The target is a STAS/SEC14 domain-containing protein from Nonlabens, and the sequence used here may be just one domain of it. The site spans strands, neighbouring helices and nearby loops, and mixes hydrophobic with charged side chains. The binder is a nanobody.

Target sequence: MKTVDLDFGRFEFYPDLVIGTINEGVHFDKKLNETLRNNIVYHYGVHHPIGYISVRENNYSVDPMIHLENKKFDNLCSVAIVENRIYGMSSIALEAKFFKPGKLKSFITPEEALIWTNKQIENSIRNKELKYQLV

Starting nanobody: QVQLVETGGGLVQPGGSLKLSCAASGSTFNMVVTGWYRQAPGKQRELVATMLGNVYIRSEDSVKGRFTISRDNAKNTVYLQMNSLKPEDTAVYYCNARDDRRLNLRYWGQGTQVTVSS

A model of the two together, with the target as the first chain:
């Protein structure tokens, strides 16, 4: 596990997943997402399948359009969101519309988020193997 | 094979404090999700507190403000600090964890008894 502290958040890089939190009051936009993506690519490369778990315990905003770029990131299998229900779901439904279909989902518990994320990684590996065999 | 071992249980007076520890034995094991659960006599096992990595902590409403989950990654150990203990906290306390290399496998300890009584 490697900890990456950026000006806007803290991220923990595990073998197959990234767990991240964004600082209070941040507007997480295209530029910040590019910085995070560059750090992820530097650590994992562009072929290793990963899942991302977003811990939304702080009050911050997300530009949902960042996911238009994130869906082009082939080894990013999924985005799981662990949220406090007090902050609501205002951006999550919109974020899901811009990401890969069915690959962005919210959860009340970290256990559910982890189980779901692992399944998306396993599915991504299986689908990739089938694609290469058909070519 | 990884085994989780809880320690730190015992008999304590109401208002007292205990600190539970849960250590992984044997091989290398990096906890990615950890939790403390408890089971009182005649009741179902219930979640007390959970931790995702080092960035997310949740305590259930019944223990919020009194119990704190924490971890020491160097010792591969998770803790439950229990303050302001009440007779209602009497239970067997279990830890669980998932390893970062085998996310589909969930490990449990054998439990430690906590008794809050005058």
């Amino acid at each position: 596990m490697k900890t990456v502290d950026l000006d806007f958040g803290r991220f923990e890089f595990y073998p197959d997943l990234v767990i991240g939190t964004i600082n209070e009051g941040v507007h997480f936009d295209k530029k910040l997402n590019e910085t995070l993506r560059n750090n992820i690519v530097y650590h994992y490369g562009v072929h290793h399948p990963i899942g991302y778990i977003s811990v939304r315990e702080n009050n911050y905003s997300v530009d949902p359009m960042i996911h238009l770029e994130n869906k082009k990131f082939d080894n990013l299998c999924s985005v799981a969101i662990v949220e406090n229900r007090i902050y609501g779901m205002s951006s999550i439904a919109l974020e899901a519309k811009f990401f890969k279909p069915g690959k962005l989902k919210s959860f009340i518990t970290p256990e559910e988020a982890l189980i779901w994320t692992n399944k998306q990684i396993e599915n991504s590996i299986r689908n990739k193997e089938l694609k290469y065999q058909l070519v | 094979q990884v085994q989780l071992v809880e320690t730190g249980g015992g008999l304590v007076q109401p208002g007292g404090s205990l600190k539970l520890s849960c250590a992984a034995s044997g091989s290398t094991f990096n906890m990615v999700v950890t939790g403390w659960y408890r089971q009182a006599p005649g009741k179902q096992r219930e979640l007390v507190a959970t931790m995702l990595g080092n960035v997310y902590i949740r305590s259930e409403d019944s223990v919020k403000g009194r119990f704190t989950i924490s971890r020491d990654n160097a010792k591969n150990t998770v803790y439950l600090q229990m303050n302001s203990l009440k007779p209602e906290d009497t239970a067997v306390y279990y830890c669980n964890a998932r390893d970062d290399r085998r996310l589909n496998l969930r490990y449990w300890g054998q439990g430690t008894q906590v008794t809050v009584s005058s």

Numbering runs sequentially along each chain, not by an antibody scheme. Every structure and every effect on binding here is computed, and none is measured.

At the start, the nanobody's CDR1 meets target Y14 and L114. CDR2 lies over the strands and target P110, while CDR3 reaches along the helix bearing target E111, L114 and N118. This design is the initial running best, and each mutant is built on and compared with the running best of the moment. Replacements always refer to the nanobody.

With G53->V + V55->H, predicted binding is much weaker. Binder V55 had rested against target E12 and T21, but neither new side chain keeps a steady contact. The nanobody shifts, and its N54 loses its hydrogen bonds to target E12, suggesting that this pair unseats CDR2.

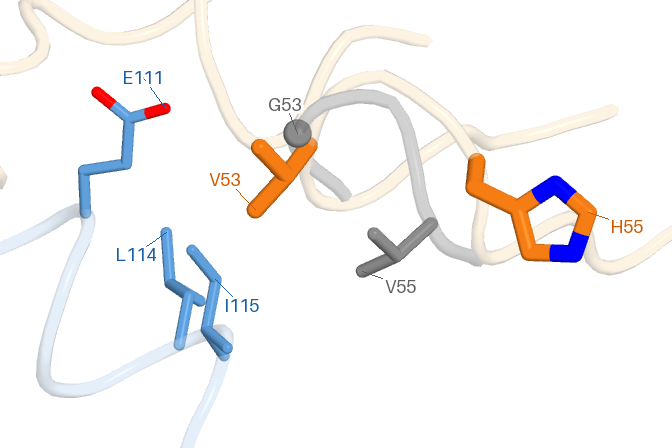
G53->V and V55->H with target E111, L114 and I115, the old binder laid onto the new pose (old side chains gray, new ones orange, target residues blue). These views use one predicted model apiece and draw its polar contacts as dashes; the text goes by what most predictions agree on, which may be fewer bonds.

G53->S + V55->D + Y56->N + L103->F is predicted to be very harmful. No reliable placement emerges, so only the old contacts offer clues. An aspartate at 55 might repel target E12, and asparagine lacks the ring that Y56 laid against target V55, V82 and P110.

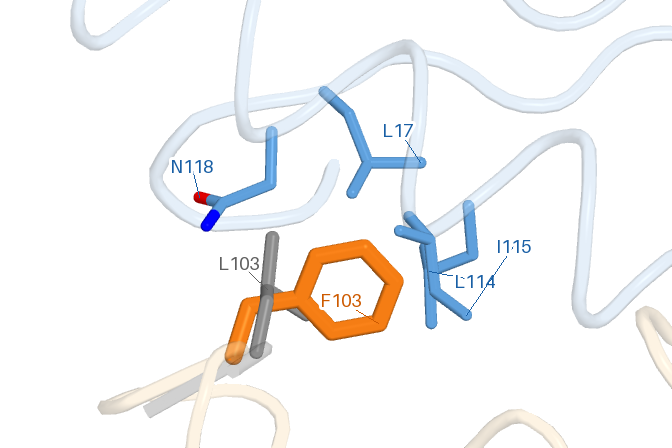
L103->F with target L17, L114, I115 and N118, the mutant laid onto the earlier pose.

For V33->T + T50->I + L52->W + R106->M, predicted binding falls sharply, and the pose is uncertain. Tryptophan may be too large where binder L52 met target I19 and P110, and methionine cannot reproduce R106's salt bridge to target E111.

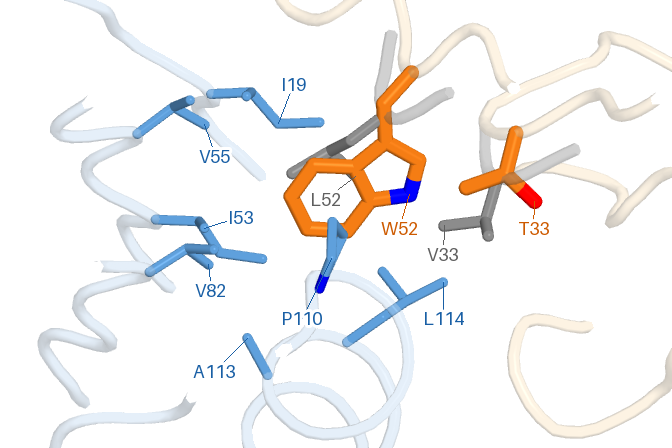
L52->W and V33->T with target I19, V82, P110 and L114.

Y56->G + R98->G + R101->H + L103->I also gives far weaker predicted binding, with no dependable model of the complex. The glycines remove both the ring beside target P110 and an arginine that paired with target E111, plausibly costing grip in CDR2 and CDR3 at once.

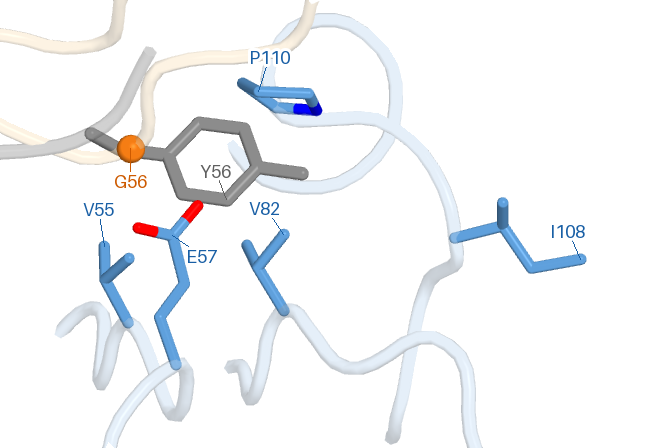
Y56->G with target V55, V82, I108 and P110.

N54->Y + Y56->L + R98->K + N104->S is predicted to be very harmful, and the nanobody finds no clear position. Lysine keeps the positive charge at 98, but a bulky tyrosine may not fit where binder N54 hydrogen-bonded to target E12. No single cause can be separated out.

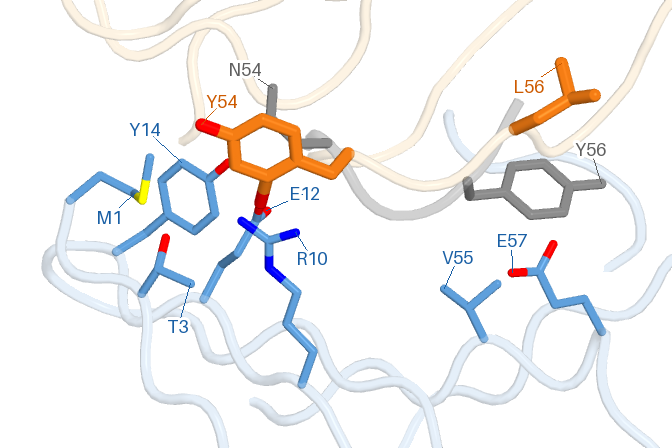
N54->Y and Y56->L with target R10, E12, Y14 and V55.

V33->F + L52->I + G53->L + N104->D is predicted to be harmless, though no improvement. In a shifted pose, binder F33 reaches target I19 and P110 as well as L114, and binder L53 settles against target E12, I19, G20 and V55. Binder N54 loses its hydrogen bonds, so gains and losses may cancel. The running best stays.

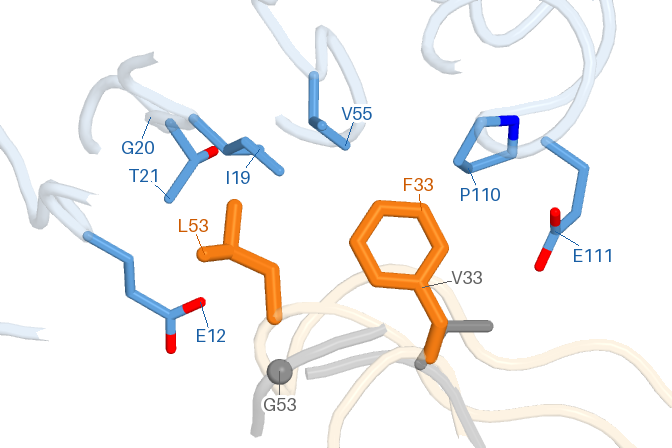
G53->L and V33->F with target E12, I19, G20 and P110, the old binder laid onto the new pose.

With G53->Y + N54->H + R58->V + L103->Y, predicted binding is far weaker, and the docking is unreliable. Adjacent rings might crowd the turn near target E12, and valine cannot make R58's hydrogen bond to the backbone of target I108.

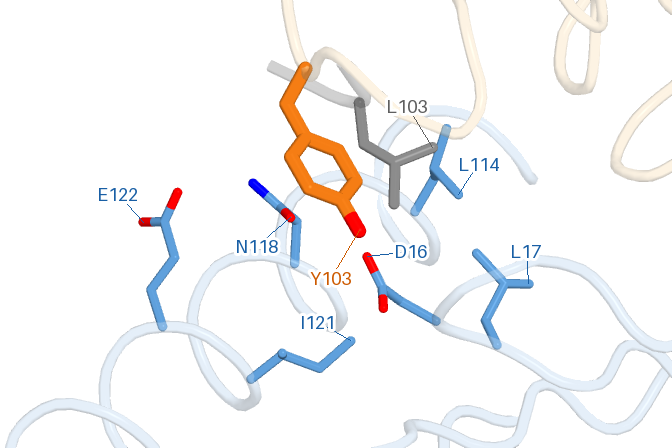
L103->Y with target L17, L114 and N118, the mutant laid onto the earlier pose.

V55->G + Y56->F + R98->A + D100->F is predicted to be harmful. Binder F56 keeps the tyrosine's neighbours, and F100 moves from the aspartate's place by target Y14 and P15 to a broad patch including L17, L114 and I121. However, binder G55 gives up target E12 and T21, and A98 gives up the salt bridge. These losses may outweigh what the rings add.

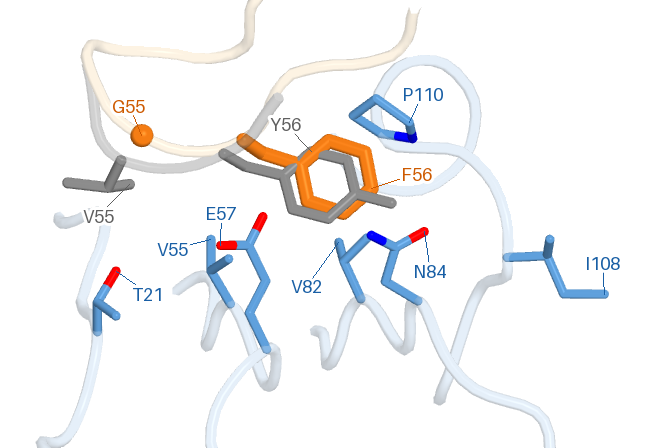
Y56->F and V55->G with target T21, V55, V82 and P110.

R98->L + N104->Y weakens predicted binding. Leucine still touches target E111 and L114 but has no charge to pair with the glutamate. Binder Y104 picks up target I115, while binder L103 slips off target L114. The exchange appears unfavourable in this setting.

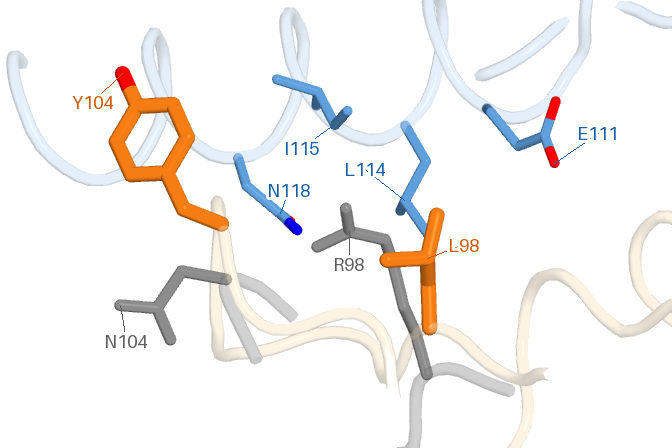
R98->L and N104->Y with target E111, L114, I115 and N118.

V32->D + L52->F + Y56->F + L103->Y is predicted to be very harmful, leaving the binding mode unresolved. Aspartate puts a charge where binder V32 lay against the ring of target Y14, and aromatics replace both leucines that faced hydrophobic surface. Any of these could contribute.

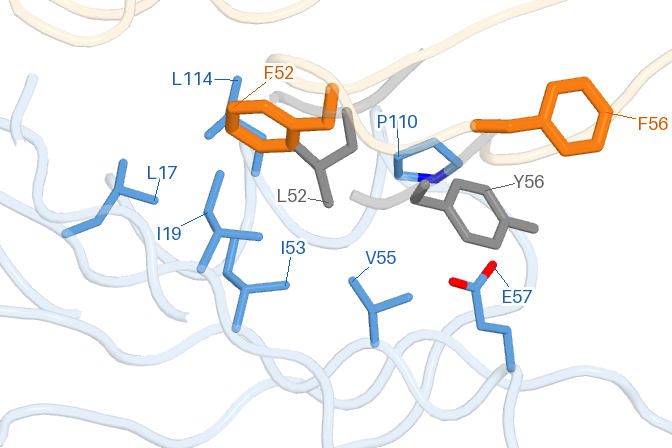
L52->F and Y56->F with target I19, I53, V55 and P110, the mutant laid onto the earlier pose.

For N54->S + I57->P, predicted binding is weaker. Serine keeps the hydrogen bonds to target E12, though with less packing, and binder position 57 has no steady contact before or after. The contacts explain little, but proline may strain the CDR2 backbone.

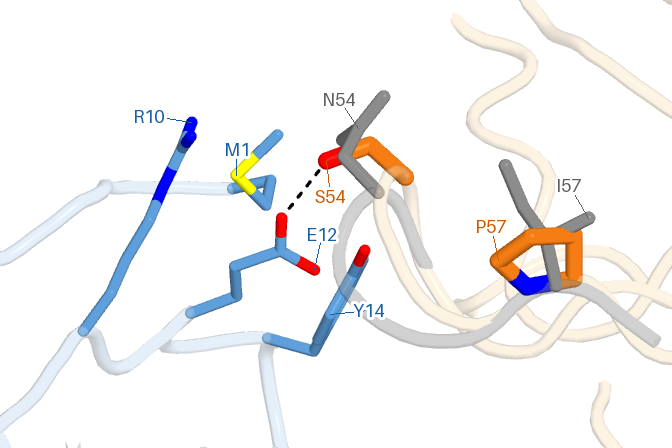
N54->S and I57->P with target R10, E12 and Y14.

V32->W + D100->F makes predicted binding much weaker. Tryptophan spreads from target Y14 onto P15, L17, I19 and L114, while binder F100 touches target L114, N118 and I121 but not L17. The rings may be competing for one patch, and more contact need not mean a better fit.

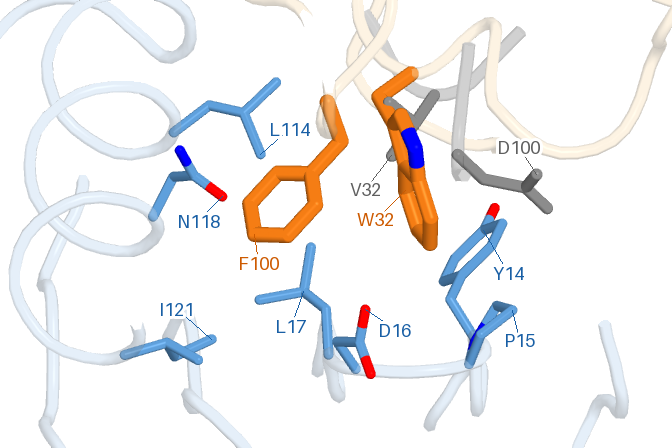
V32->W and D100->F with target Y14, L17, L114 and I121.

With F29->S + V55->L + Y56->F + D100->F, predicted binding is stronger, and this mutant becomes the running best. The pose shifts, and binder L55 extends to target R10, I19 and G20 while keeping E12. Binder F56 adds target E57 and N84, F100 covers target D16, L17, L114, T117, N118 and I121, and S29 only grazes the surface.

Both phenylalanines appeared earlier alongside V55->G + R98->A, where predicted binding weakened. The contrast suggests that their value depends on their company, though no replacement earns the credit alone.

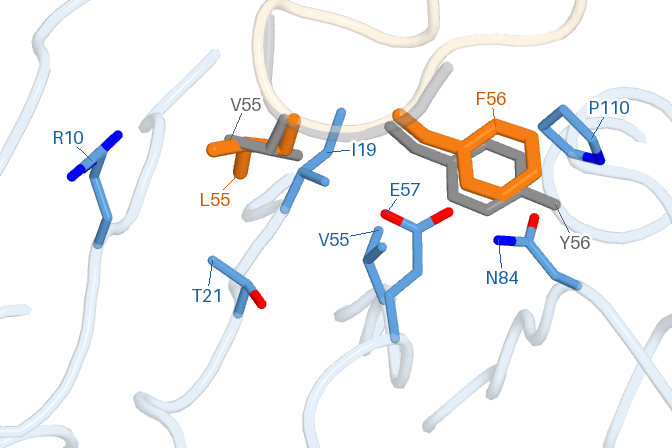
V55->L and Y56->F with target R10, I19, V55 and P110.

G53->T + R98->L + F100->Y + L103->V leaves predicted binding about the same, so it is not kept. Binder T53 hydrogen-bonds to target E12 as N54 loses its backbone bond there. Binder Y100 turns toward target Y14 and P15, leaving T117, N118 and I121, while V103 picks up target N118. Binder R98 was only brushing target E111 in the running best, which may explain why leucine is tolerated this time.

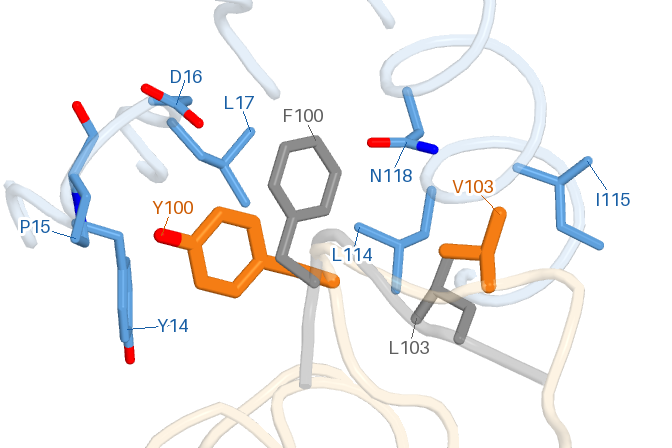
F100->Y and L103->V with target Y14, P15, L114 and N118.

V33->L + N54->S is predicted to be helpful and becomes the running best. Where valine just grazed target L114, the longer leucine lies against target P110, E111 and L114. Serine keeps the backbone hydrogen bond to target E12 and adds one through its side chain. Its earlier poor showing may therefore reflect the accompanying proline or the different background.

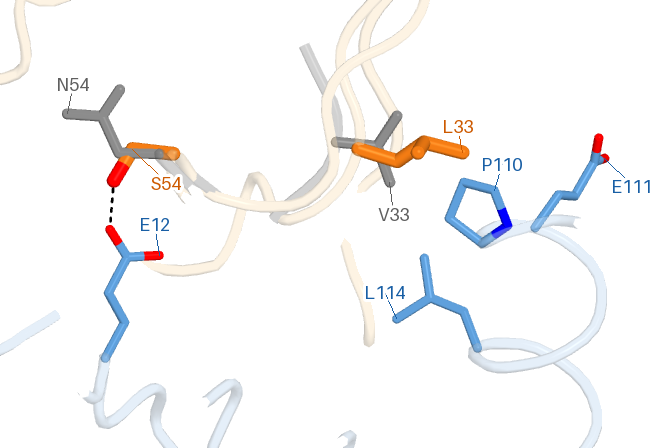
V33->L and N54->S with target E12, P110, E111 and L114.

With V32->L + I57->Y, predicted binding is weaker. Binder L32 adds target L17 to Y14 and L114, but binder F100 loses a backbone hydrogen bond to target N118, and Y57 stays peripheral. As with tryptophan, extra bulk at 32 may disturb the neighbouring ring.

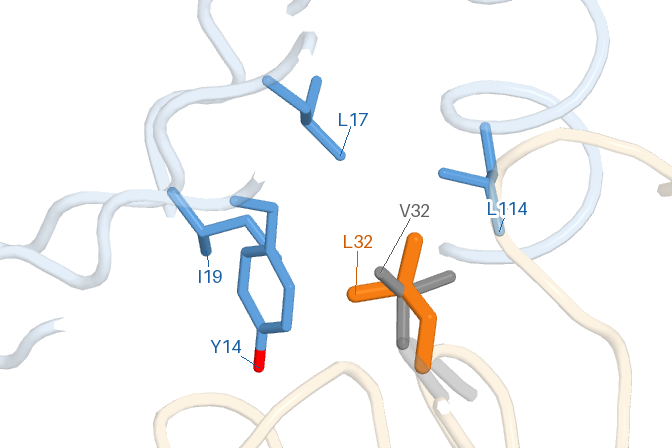
V32->L with target Y14, L17, I19 and L114.

S29->R + L33->F + L52->Y + S54->G is predicted to be very harmful. Binder R29 reaches target P15, and Y52 hydrogen-bonds to target E111 but leaves I19. Binder F33 loses steady contact, and G54 has no side chain to offer target E12. Since F33 was tolerated beside I52, crowding between the rings at 33 and 52 is a plausible contributor.

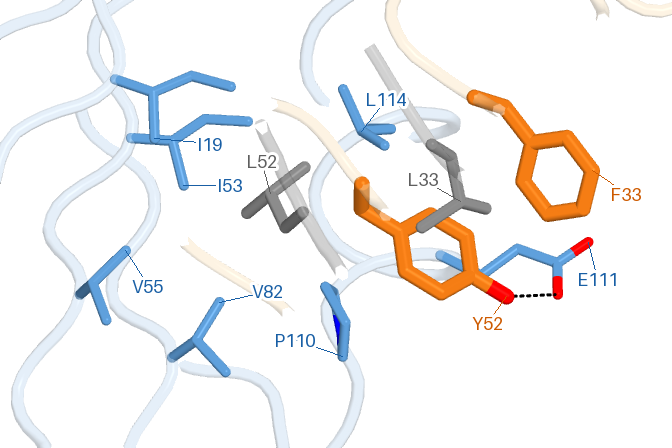
L52->Y and L33->F with target I19, P110, E111 and L114.

The best design overall carries F29->S + V33->L + N54->S + V55->L + Y56->F + D100->F. Its interface is modelled with confidence, and its predicted binding is far stronger than that of the start.

Final nanobody: QVQLVETGGGLVQPGGSLKLSCAASGSTSNMVLTGWYRQAPGKQRELVATMLGSLFIRSEDSVKGRFTISRDNAKNTVYLQMNSLKPEDTAVYYCNARDFRRLNLRYWGQGTQVTVSS

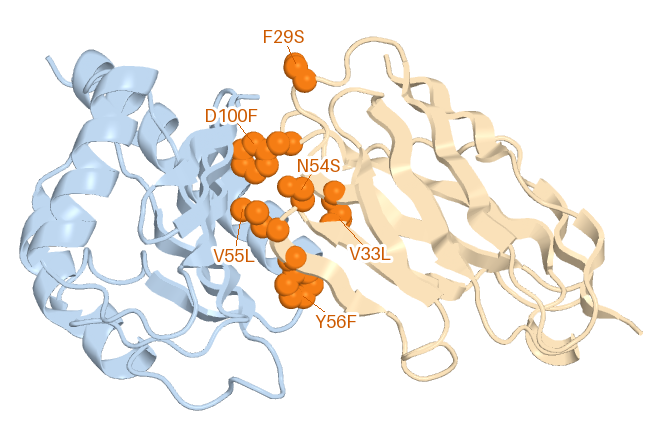
The final complex, with the target pale blue, the nanobody pale orange and side chains that differ from the start as orange spheres.

Against this target, the predictions favor a well-fitted hydrophobic core with polar anchors around it. On the binder, that means a compact V32 against target Y14, and leucines at 33, 52 and 103 around target L114. Binder L55 covers the strands near target I19 and T21, F56 lies by target V82 and P110, and F100 spans the patch from target L17 to I121.

The favored anchors are a small hydrogen-bonding residue at binder 54 for target E12, and binder R58 for the backbone of target E83 and I108. Binder R98 and R106 pair with target E111, although 98 can tolerate leucine in some company, and binder R101 pairs with target D16.

The predictions argue against bulk or charge at binder 32, aromatics at 52 or 103, tiny or polar residues at 55, loss of the ring at 56, and proline at 57. Each was tried only alongside other replacements, so these cautions are inferences from combinations.